Scientist: A phenylalanine on a strand of the target, the NUDIX-family ADP-ribose pyrophosphatase YjhB, sits against the fourth strand of a 72-residue minibinder.

The target sequence is: MEYWDIYDKDKMPTGRTMERNDWNMADGDYHLTVLGAIKRPDGRFLITQRKLNKQWAPGVWEVSGGGVSAGESSEKAVWREVSEEVGLDVRQARSGGYVFTYRRDNPEEKNNYFVDVYCYEMDITEADVVLQAAEAEDFMFATVEEIKALAAKGMFLHYDSIRQIFE

The starting binder is: QEPLEIDEEELEELFEDFVEEMRDLYGDDDDDDYEAEAELVPLSDNGRDFMAVFYYQIGDTTFIFRFPIRLR

Computed backbone of the complex, before any changes:
Amino acid sequence: MEYWDIYDKDKMPTGRTMERNDWNMADGDYHLTVLGAIKRPDGRFLITQRKLNKQWAPGVWEVSGGGVSAGESSEKAVWREVSEEVGLDVRQARSGGYVFTYRRDNPEEKNNYFVDVYCYEMDITEADVVLQAAEAEDFMFATVEEIKALAAKGMFLHYDSIRQIFE
Amino acid sequence: QEPLEIDEEELEELFEDFVEEMRDLYGDDDDDDYEAEAELVPLSDNGRDFMAVFYYQIGDTTFIFRFPIRLR
Repeated sequence: MEYWDIYDKDKMPTGRTMERNDWNMADGDYHLTVLGAIKRPDGRFLITQRKLNKQWAPGVWEVSGGGVSAGESSEKAVWREVSEEVGLDVRQARSGGYVFTYRRDNPEEKNNYFVDVYCYEMDITEADVVLQAAEAEDFMFATVEEIKALAAKGMFLHYDSIRQIFE
Repeated sequence: QEPLEIDEEELEELFEDFVEEMRDLYGDDDDDDYEAEAELVPLSDNGRDFMAVFYYQIGDTTFIFRFPIRLR
């Protein structure tokens, strides 16, 4: 069973934990997630497509990310998620790291969270990517224009929240 | 992260630039109801070293940027 640390609205650890996907959060309690965008020197971003049989957002494109486990730092979580999902080690990136955080308040869904957004520059090709086949249908190195086109069709997750990394 | 050396006037201008940029990126023209705030959190008791925190809130989302500064 995976647990998440609970943070307050100022992103301070409360010392409490919650079970992963326990969607009964009180107002003022937050869990933490990460997004790890990978950008090539040519400006293309590595994006992955969710499996077509996924219950939520099937076939939609995204950057790598996931929940931060209890006791895990944000930085370690983004290393782990990228490694698991696309087989890359962001500690080998030429540059980049943490960019910004956003906080989402969803009291009606009882799911409040922070997202730490990272962006790394890596000089990689398709041969370097090892896709997590159980979770992803495909990947591509997409231009910003291609990402915007996907977002306009509702086919790119979190675009509005992270659009600044594409500018 | 190495602190940004800055005086109070430069910091105020940096915050104003931040708000303008966030409005350009995330503002919805007709129903743009946002709030923005800056906070300085002491990193020591020397009166010079702070974590600057800029907030931009629109809708259900609050964007948060943190960076160390050294006031001169």

How do they meet?

Colleague: Every structure and binding outcome here is computed, and none is measured. The binder's fourth strand pairs with the target strand carrying that residue, Phe100, while its first helix reaches target Arg163 and Gln164.

Scientist: If R66Q is the only difference from the start, does binding stay the same?

Colleague: No, it is predicted to increase. On the fourth strand, the arginine only grazes target Tyr98, whereas the shorter, neutral glutamine rests against it, which may explain the gain. This mutant becomes the working design.

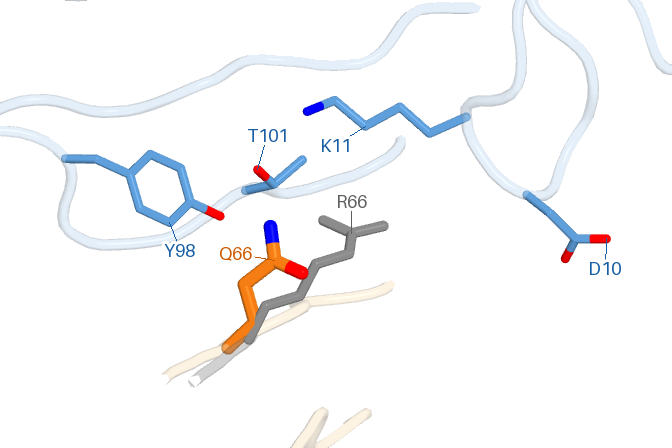
R66Q, with the old side chain gray, the new one orange, and target Asp10, Lys11, Tyr98 and Thr101 blue. In every panel, a dashed line is a polar contact in that particular model; only those that persist from model to model count as bonds in the text.

Scientist: How would you characterise E39R+I64V?

Colleague: Improved predicted binding, and both carry forward. On the second strand, Glu39 has no lasting contact, but Arg39 forms a salt bridge with target Asp10, despite nearby Lys9. On the fourth, Val64 keeps the backbone hydrogen bond to target Thr101 and the packing on Phe114, though it stops packing on Thr101. The charge reversal plausibly helps, but neither substitution is tested alone.

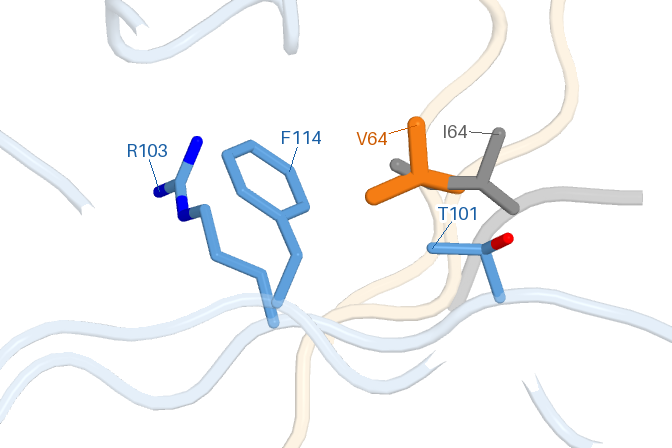
I64V beside target Thr101, Arg103 and Phe114.

Scientist: With Y26L, is the complex more or less stable?

Colleague: About equally stable in the model. Tyr26, on the binder's helix, lies against target Arg163 and Gln164 and hydrogen-bonds to the latter. Leucine makes only a backbone bond to Arg163, and the contacts don't explain why that costs so little. Tyrosine stays.

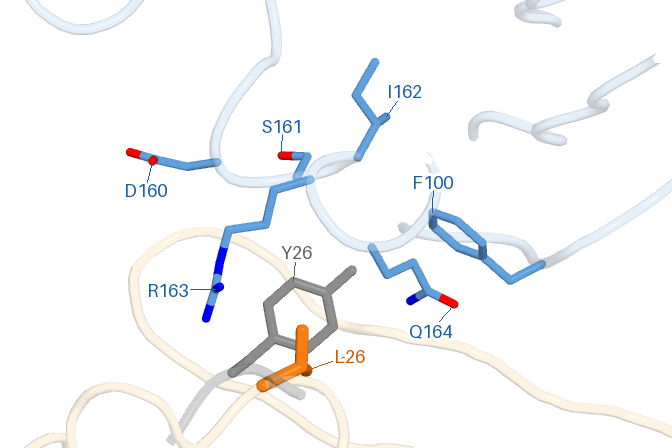
Y26L near target Phe100, Arg163 and Gln164.

Scientist: Gain, loss or no change from Y55K?

Colleague: No real change is predicted. On the third strand, Tyr55 hydrogen-bonds to target Asp10 and the Lys9 backbone. Lysine trades those bonds for a salt bridge with Asp10, but approaches the target's positive Lys9 and Arg103, so attraction and repulsion may cancel. The working design keeps Tyr55.

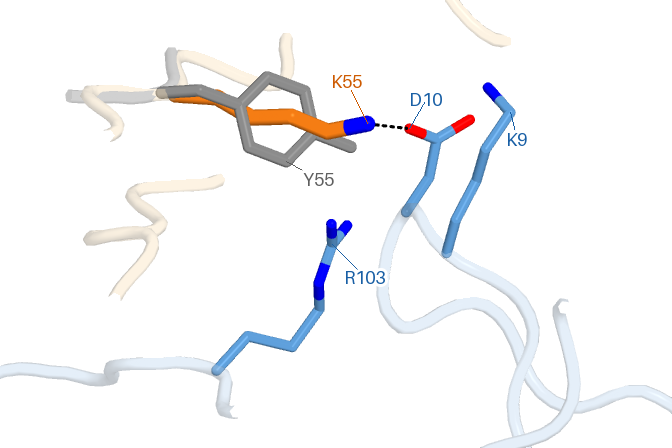
Y55K with target Lys9, Asp10 and Arg103.

Scientist: Could V53H+T62Q+F63Y weaken the interaction?

Colleague: Yes, the predicted loss is large, and the mutant is dropped. Beforehand, third-strand Val53 skims target Asp10, while on the fourth strand Thr62 pairs with the backbone of target Arg103 and Phe63 nestles against target Phe100, Tyr102 and Ser161. The mutant cannot be placed reliably, so the cause is unresolved.

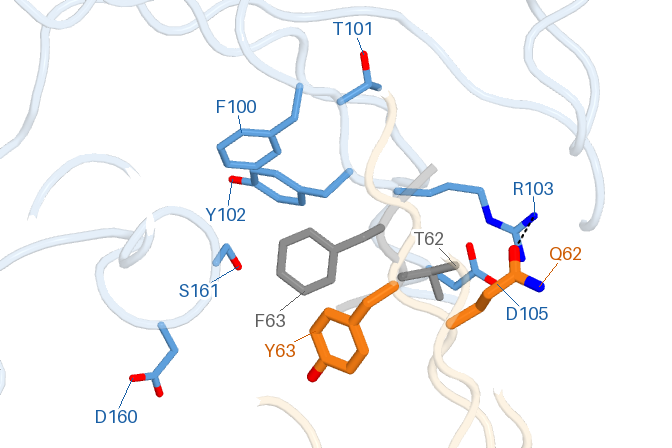
T62Q+F63Y facing target Phe100, Tyr102, Arg103 and Ser161.

Scientist: True or false: Y26K+D60T+T62Q strengthens binding.

Colleague: False; computed binding is far weaker, with no dependable arrangement, and nothing is kept. The substitutions remove the helix's ring from target Arg163 and Gln164, alter the loop residue bonded to target Arg104, and change the strand opposite target Arg103. T62Q appears in this collapse and the previous one, which makes it a suspect without proving it responsible.

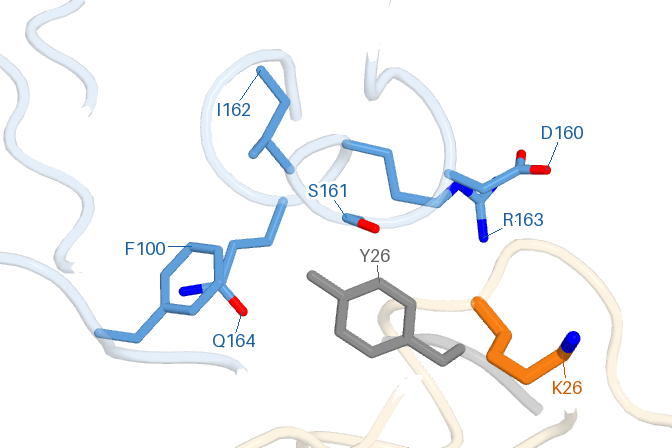
Y26K near target Phe100, Arg163 and Gln164.

Scientist: Would binding hold steady with only L43Q+V64G added?

Colleague: No, it is expected to fall sharply, so both are discarded. Binder Leu43, in a loop, merely brushes target Met12, while Val64 leans on target Phe114. Glycine has no side chain to pack and tends to loosen strands. That is a plausible cause, but there is no trustworthy model of this complex to check.

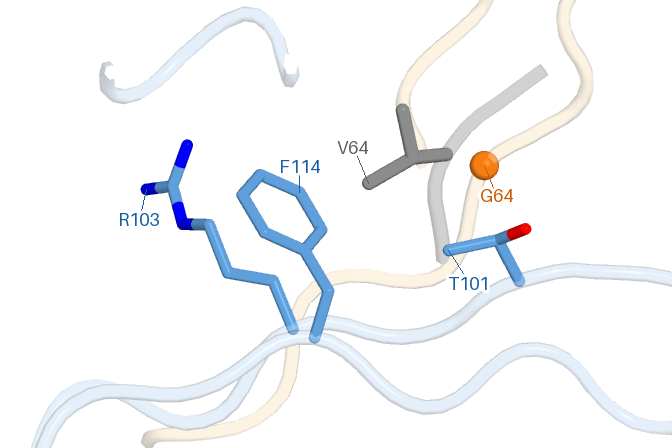
V64G opposite target Thr101, Arg103 and Phe114.

Scientist: What is the binding outcome of T62I+F63Y?

Colleague: Predicted binding improves, and both join the working design. Ile62, branched and well suited to a strand, keeps the backbone pairing with target Arg103 and adds packing against it. Tyr63 retains the phenylalanine's contacts, while its hydroxyl allows hydrogen bonds to the backbone of target Asp160 and Ser161. Either could contribute, and F63Y is evidently tolerated in this company.

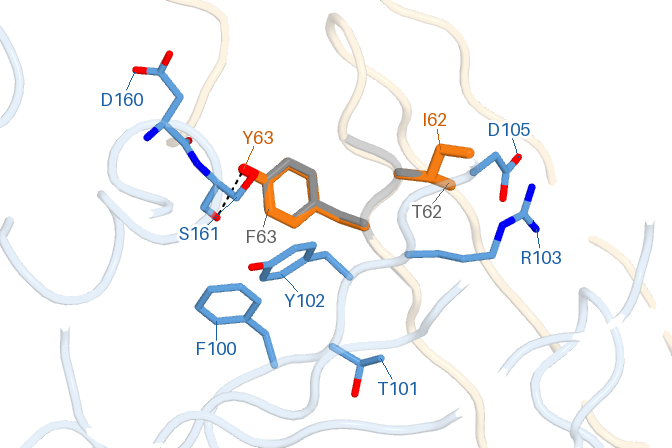
T62I+F63Y with target Phe100, Tyr102, Arg103, Asp160 and Ser161.

Scientist: Does V53P+Y55D+T61K make the complex more or less stable?

Colleague: Far less stable by prediction, with no credible placement, so none is retained. Proline at 53 could disrupt the third strand. Asp55 replaces a hydrogen-bond partner of target Asp10 with a like charge. Lys61 replaces a small fourth-strand threonine that fits against target Tyr102 and bonds to Ser161. Any of these might be responsible.

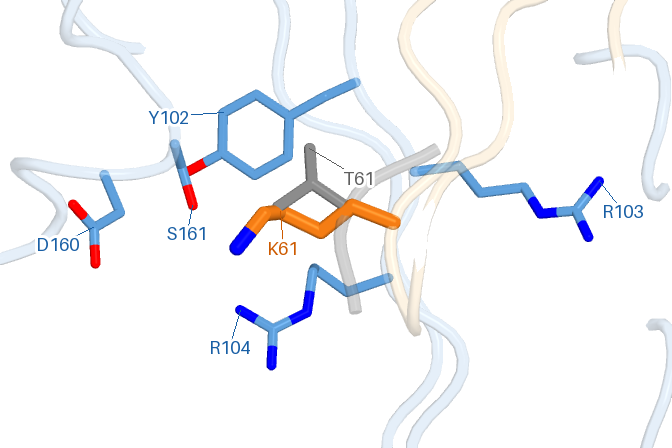
T61K near target Tyr102, Arg104 and Ser161.

Scientist: Is R39K+Y63W a gain, a loss or neither?

Colleague: A large predicted loss, so the working design stands. Lys39 preserves the salt bridge to target Asp10. Trp63 packs on the same partners as tyrosine but loses the bond to target Asp160, and binder Thr61 comes away from target Ser161. The bulkier ring may crowd this spot, although its effect isn't isolated.

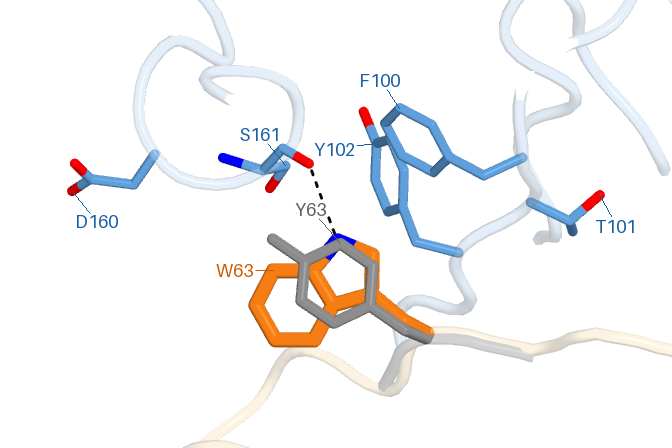
Y63W among target Phe100, Tyr102, Asp160 and Ser161.

Scientist: Might Y26N+R39N+Y63T weaken binding?

Colleague: Yes, the model has it far weaker, and it is set aside. Asn26 keeps only a backbone bond to target Arg163, and Asn39 offers target Asp10 a hydrogen bond instead of a salt bridge. Thr63 hardly reaches target Phe100 and Tyr102, and the bonds to Asp160 and Ser161 vanish. Losing both aromatic rings probably leaves the interface poorly filled.

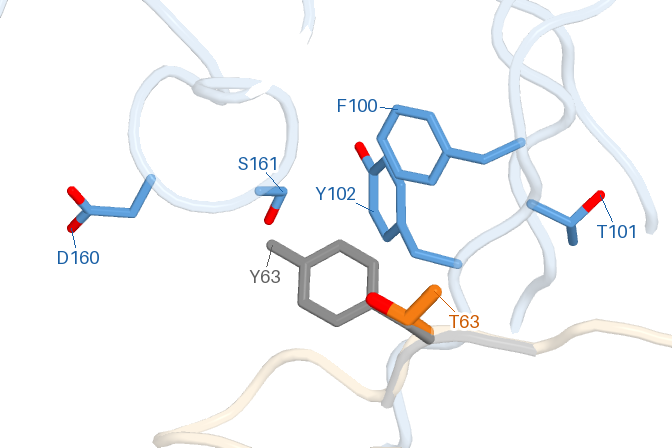
Y63T among target Phe100, Tyr102, Asp160 and Ser161.

Scientist: Y26F+V64Y strengthens binding: true or false?

Colleague: False; predicted binding is much weaker, and neither is kept. Phe26 still packs but lacks the hydroxyl, and the bond to target Gln164 goes. Tyr64 adds hydrogen bonds to target Arg103 and the Lys9 backbone, yet binder Gln66 loses a bond to target Asp10, and binder Thr61 its packing on target Ser161. The large ring may shift the strand, but the contacts don't fully explain the drop.

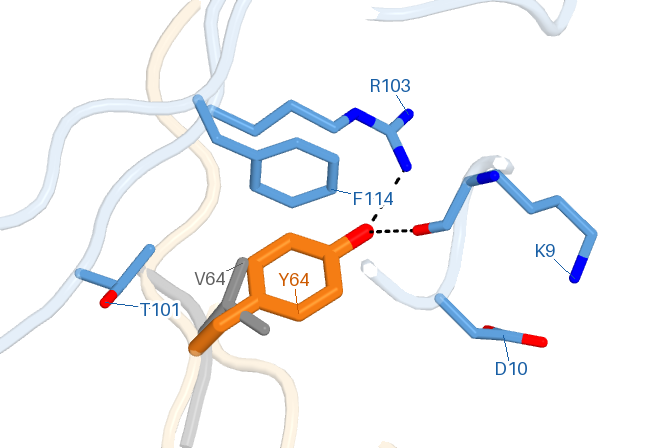
V64Y with target Lys9, Thr101, Arg103 and Phe114.

Scientist: If L25F is the sole change, does binding remain the same?

Colleague: Yes, about the same in the prediction. On the helix, Leu25 makes a backbone bond to target Arg163, whereas phenylalanine lies against target Gln164 and Glu167. It looks like an even trade, and this mutant isn't adopted.

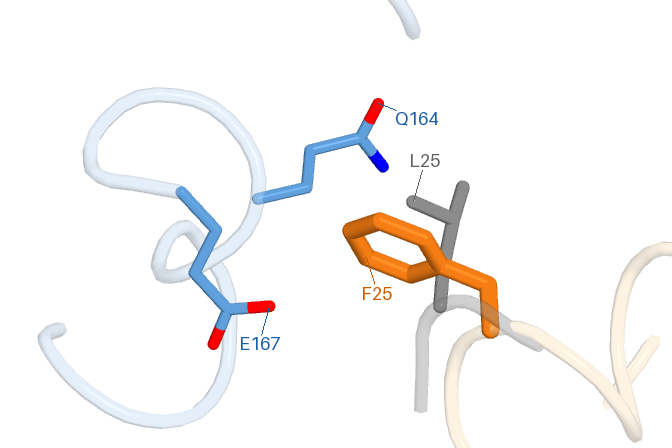
L25F beside target Gln164 and Glu167.

Scientist: How would you describe the effect of R39S+D60E?

Colleague: Essentially unchanged binding, as modelled. Ser39 gives up the salt bridge with target Asp10, while the longer Glu60 reaches from its loop to form one with target Arg104. One may offset the other. Neither carries forward.

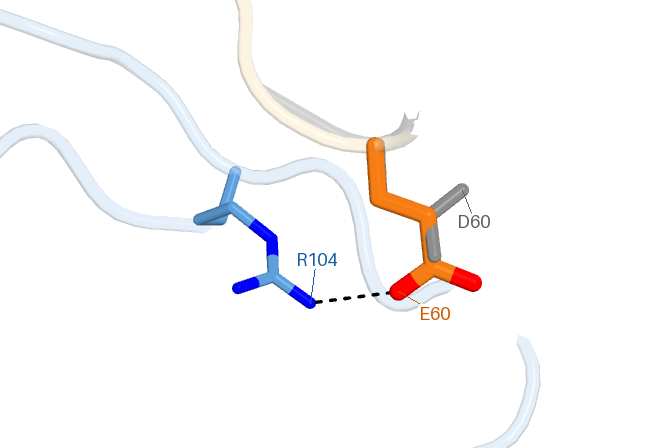
D60E beside target Arg104.

Scientist: Is the complex more or less stable with L25F+G27D+Q66R?

Colleague: More stable by prediction, and all three enter the working design. Phe25 again meets target Gln164 and Glu167, and loop position 27 has no persistent contact before or after. Gln66 by now rests on target Lys11 and bonds to the Asp10 backbone; arginine keeps both and adds a bond to the Lys11 backbone, despite their like charges. L25F alone is neutral, suggesting that the others or the combination matter. Since this reverses R66Q, the preference there may depend on context.

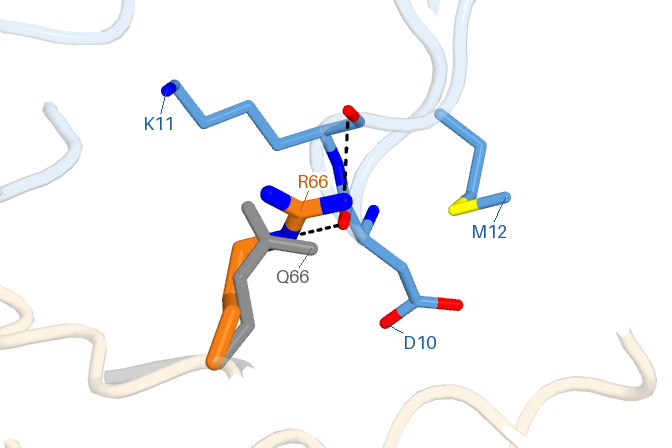
Q66R with target Asp10, Lys11 and Met12.

Scientist: Gain, loss or no change from A36T?

Colleague: No appreciable change is computed. Neither alanine nor threonine at this second-strand position engages the target steadily, so Ala36 stays.

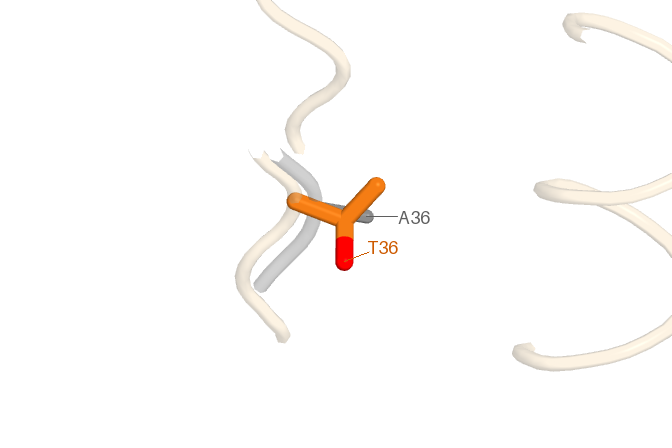
A36T, with no target residue close enough to draw.

Scientist: Could I58V+R70T weaken the interaction?

Colleague: Unlikely; it is expected to stay similar. These third- and fourth-strand positions have no lasting target contact in either form, which probably explains the indifference. Neither substitution is adopted.

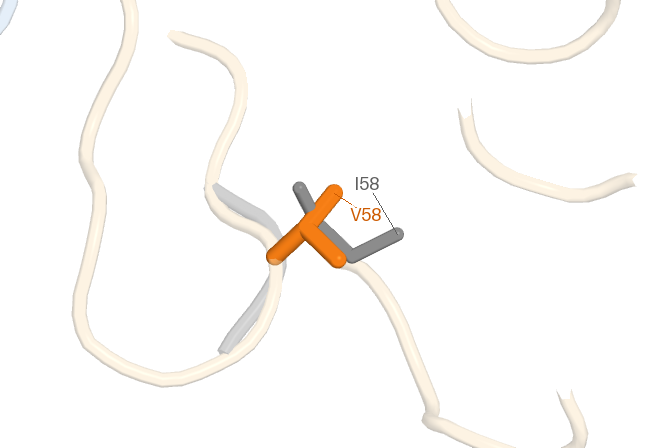
I58V, with no target residue near enough to show.

Scientist: Which design comes out best overall?

Colleague: The one carrying L25F+G27D+E39R+T62I+F63Y+I64V, with position 66 back at arginine. It is predicted to bind far better than the start, with a confidently modelled interface.

Its sequence is: QEPLEIDEEELEELFEDFVEEMRDFYDDDDDDDYEAEARLVPLSDNGRDFMAVFYYQIGDTIYVFRFPIRLR

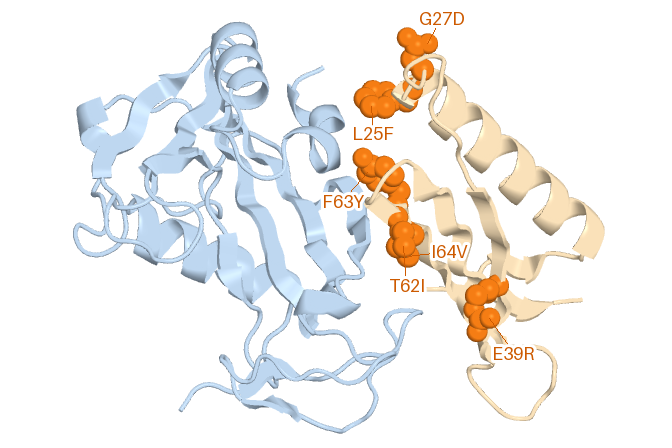
The whole final complex, with the target pale blue, the binder pale orange, and side chains that differ from the start as orange spheres.

Scientist: So what does this target want from a binder?

Colleague: The predictions favor a strand paired with target Thr101 and Arg103, carrying compact, branched residues: Thr61, Ile62 and Val64. Among them, Tyr63 lays its ring against target Phe100 and Tyr102 and bonds to the backbone of Asp160 and Ser161.

On one flank, binder Phe25 and Tyr26 cover target Arg163, Gln164 and Glu167, though leucine does about as well at either position. On the other, binder Arg39, Tyr55 and Arg66 give polar partners to the target loop around Asp10, while binder Val41 and Met51 rest on target Met12.

The predictions disfavor mutants with tryptophan or threonine at binder position 63, glycine or tyrosine at 64, glutamine at 62, or proline at 53 together with new charges at 55 and 61. Each comes with other substitutions, so those warnings remain inferences.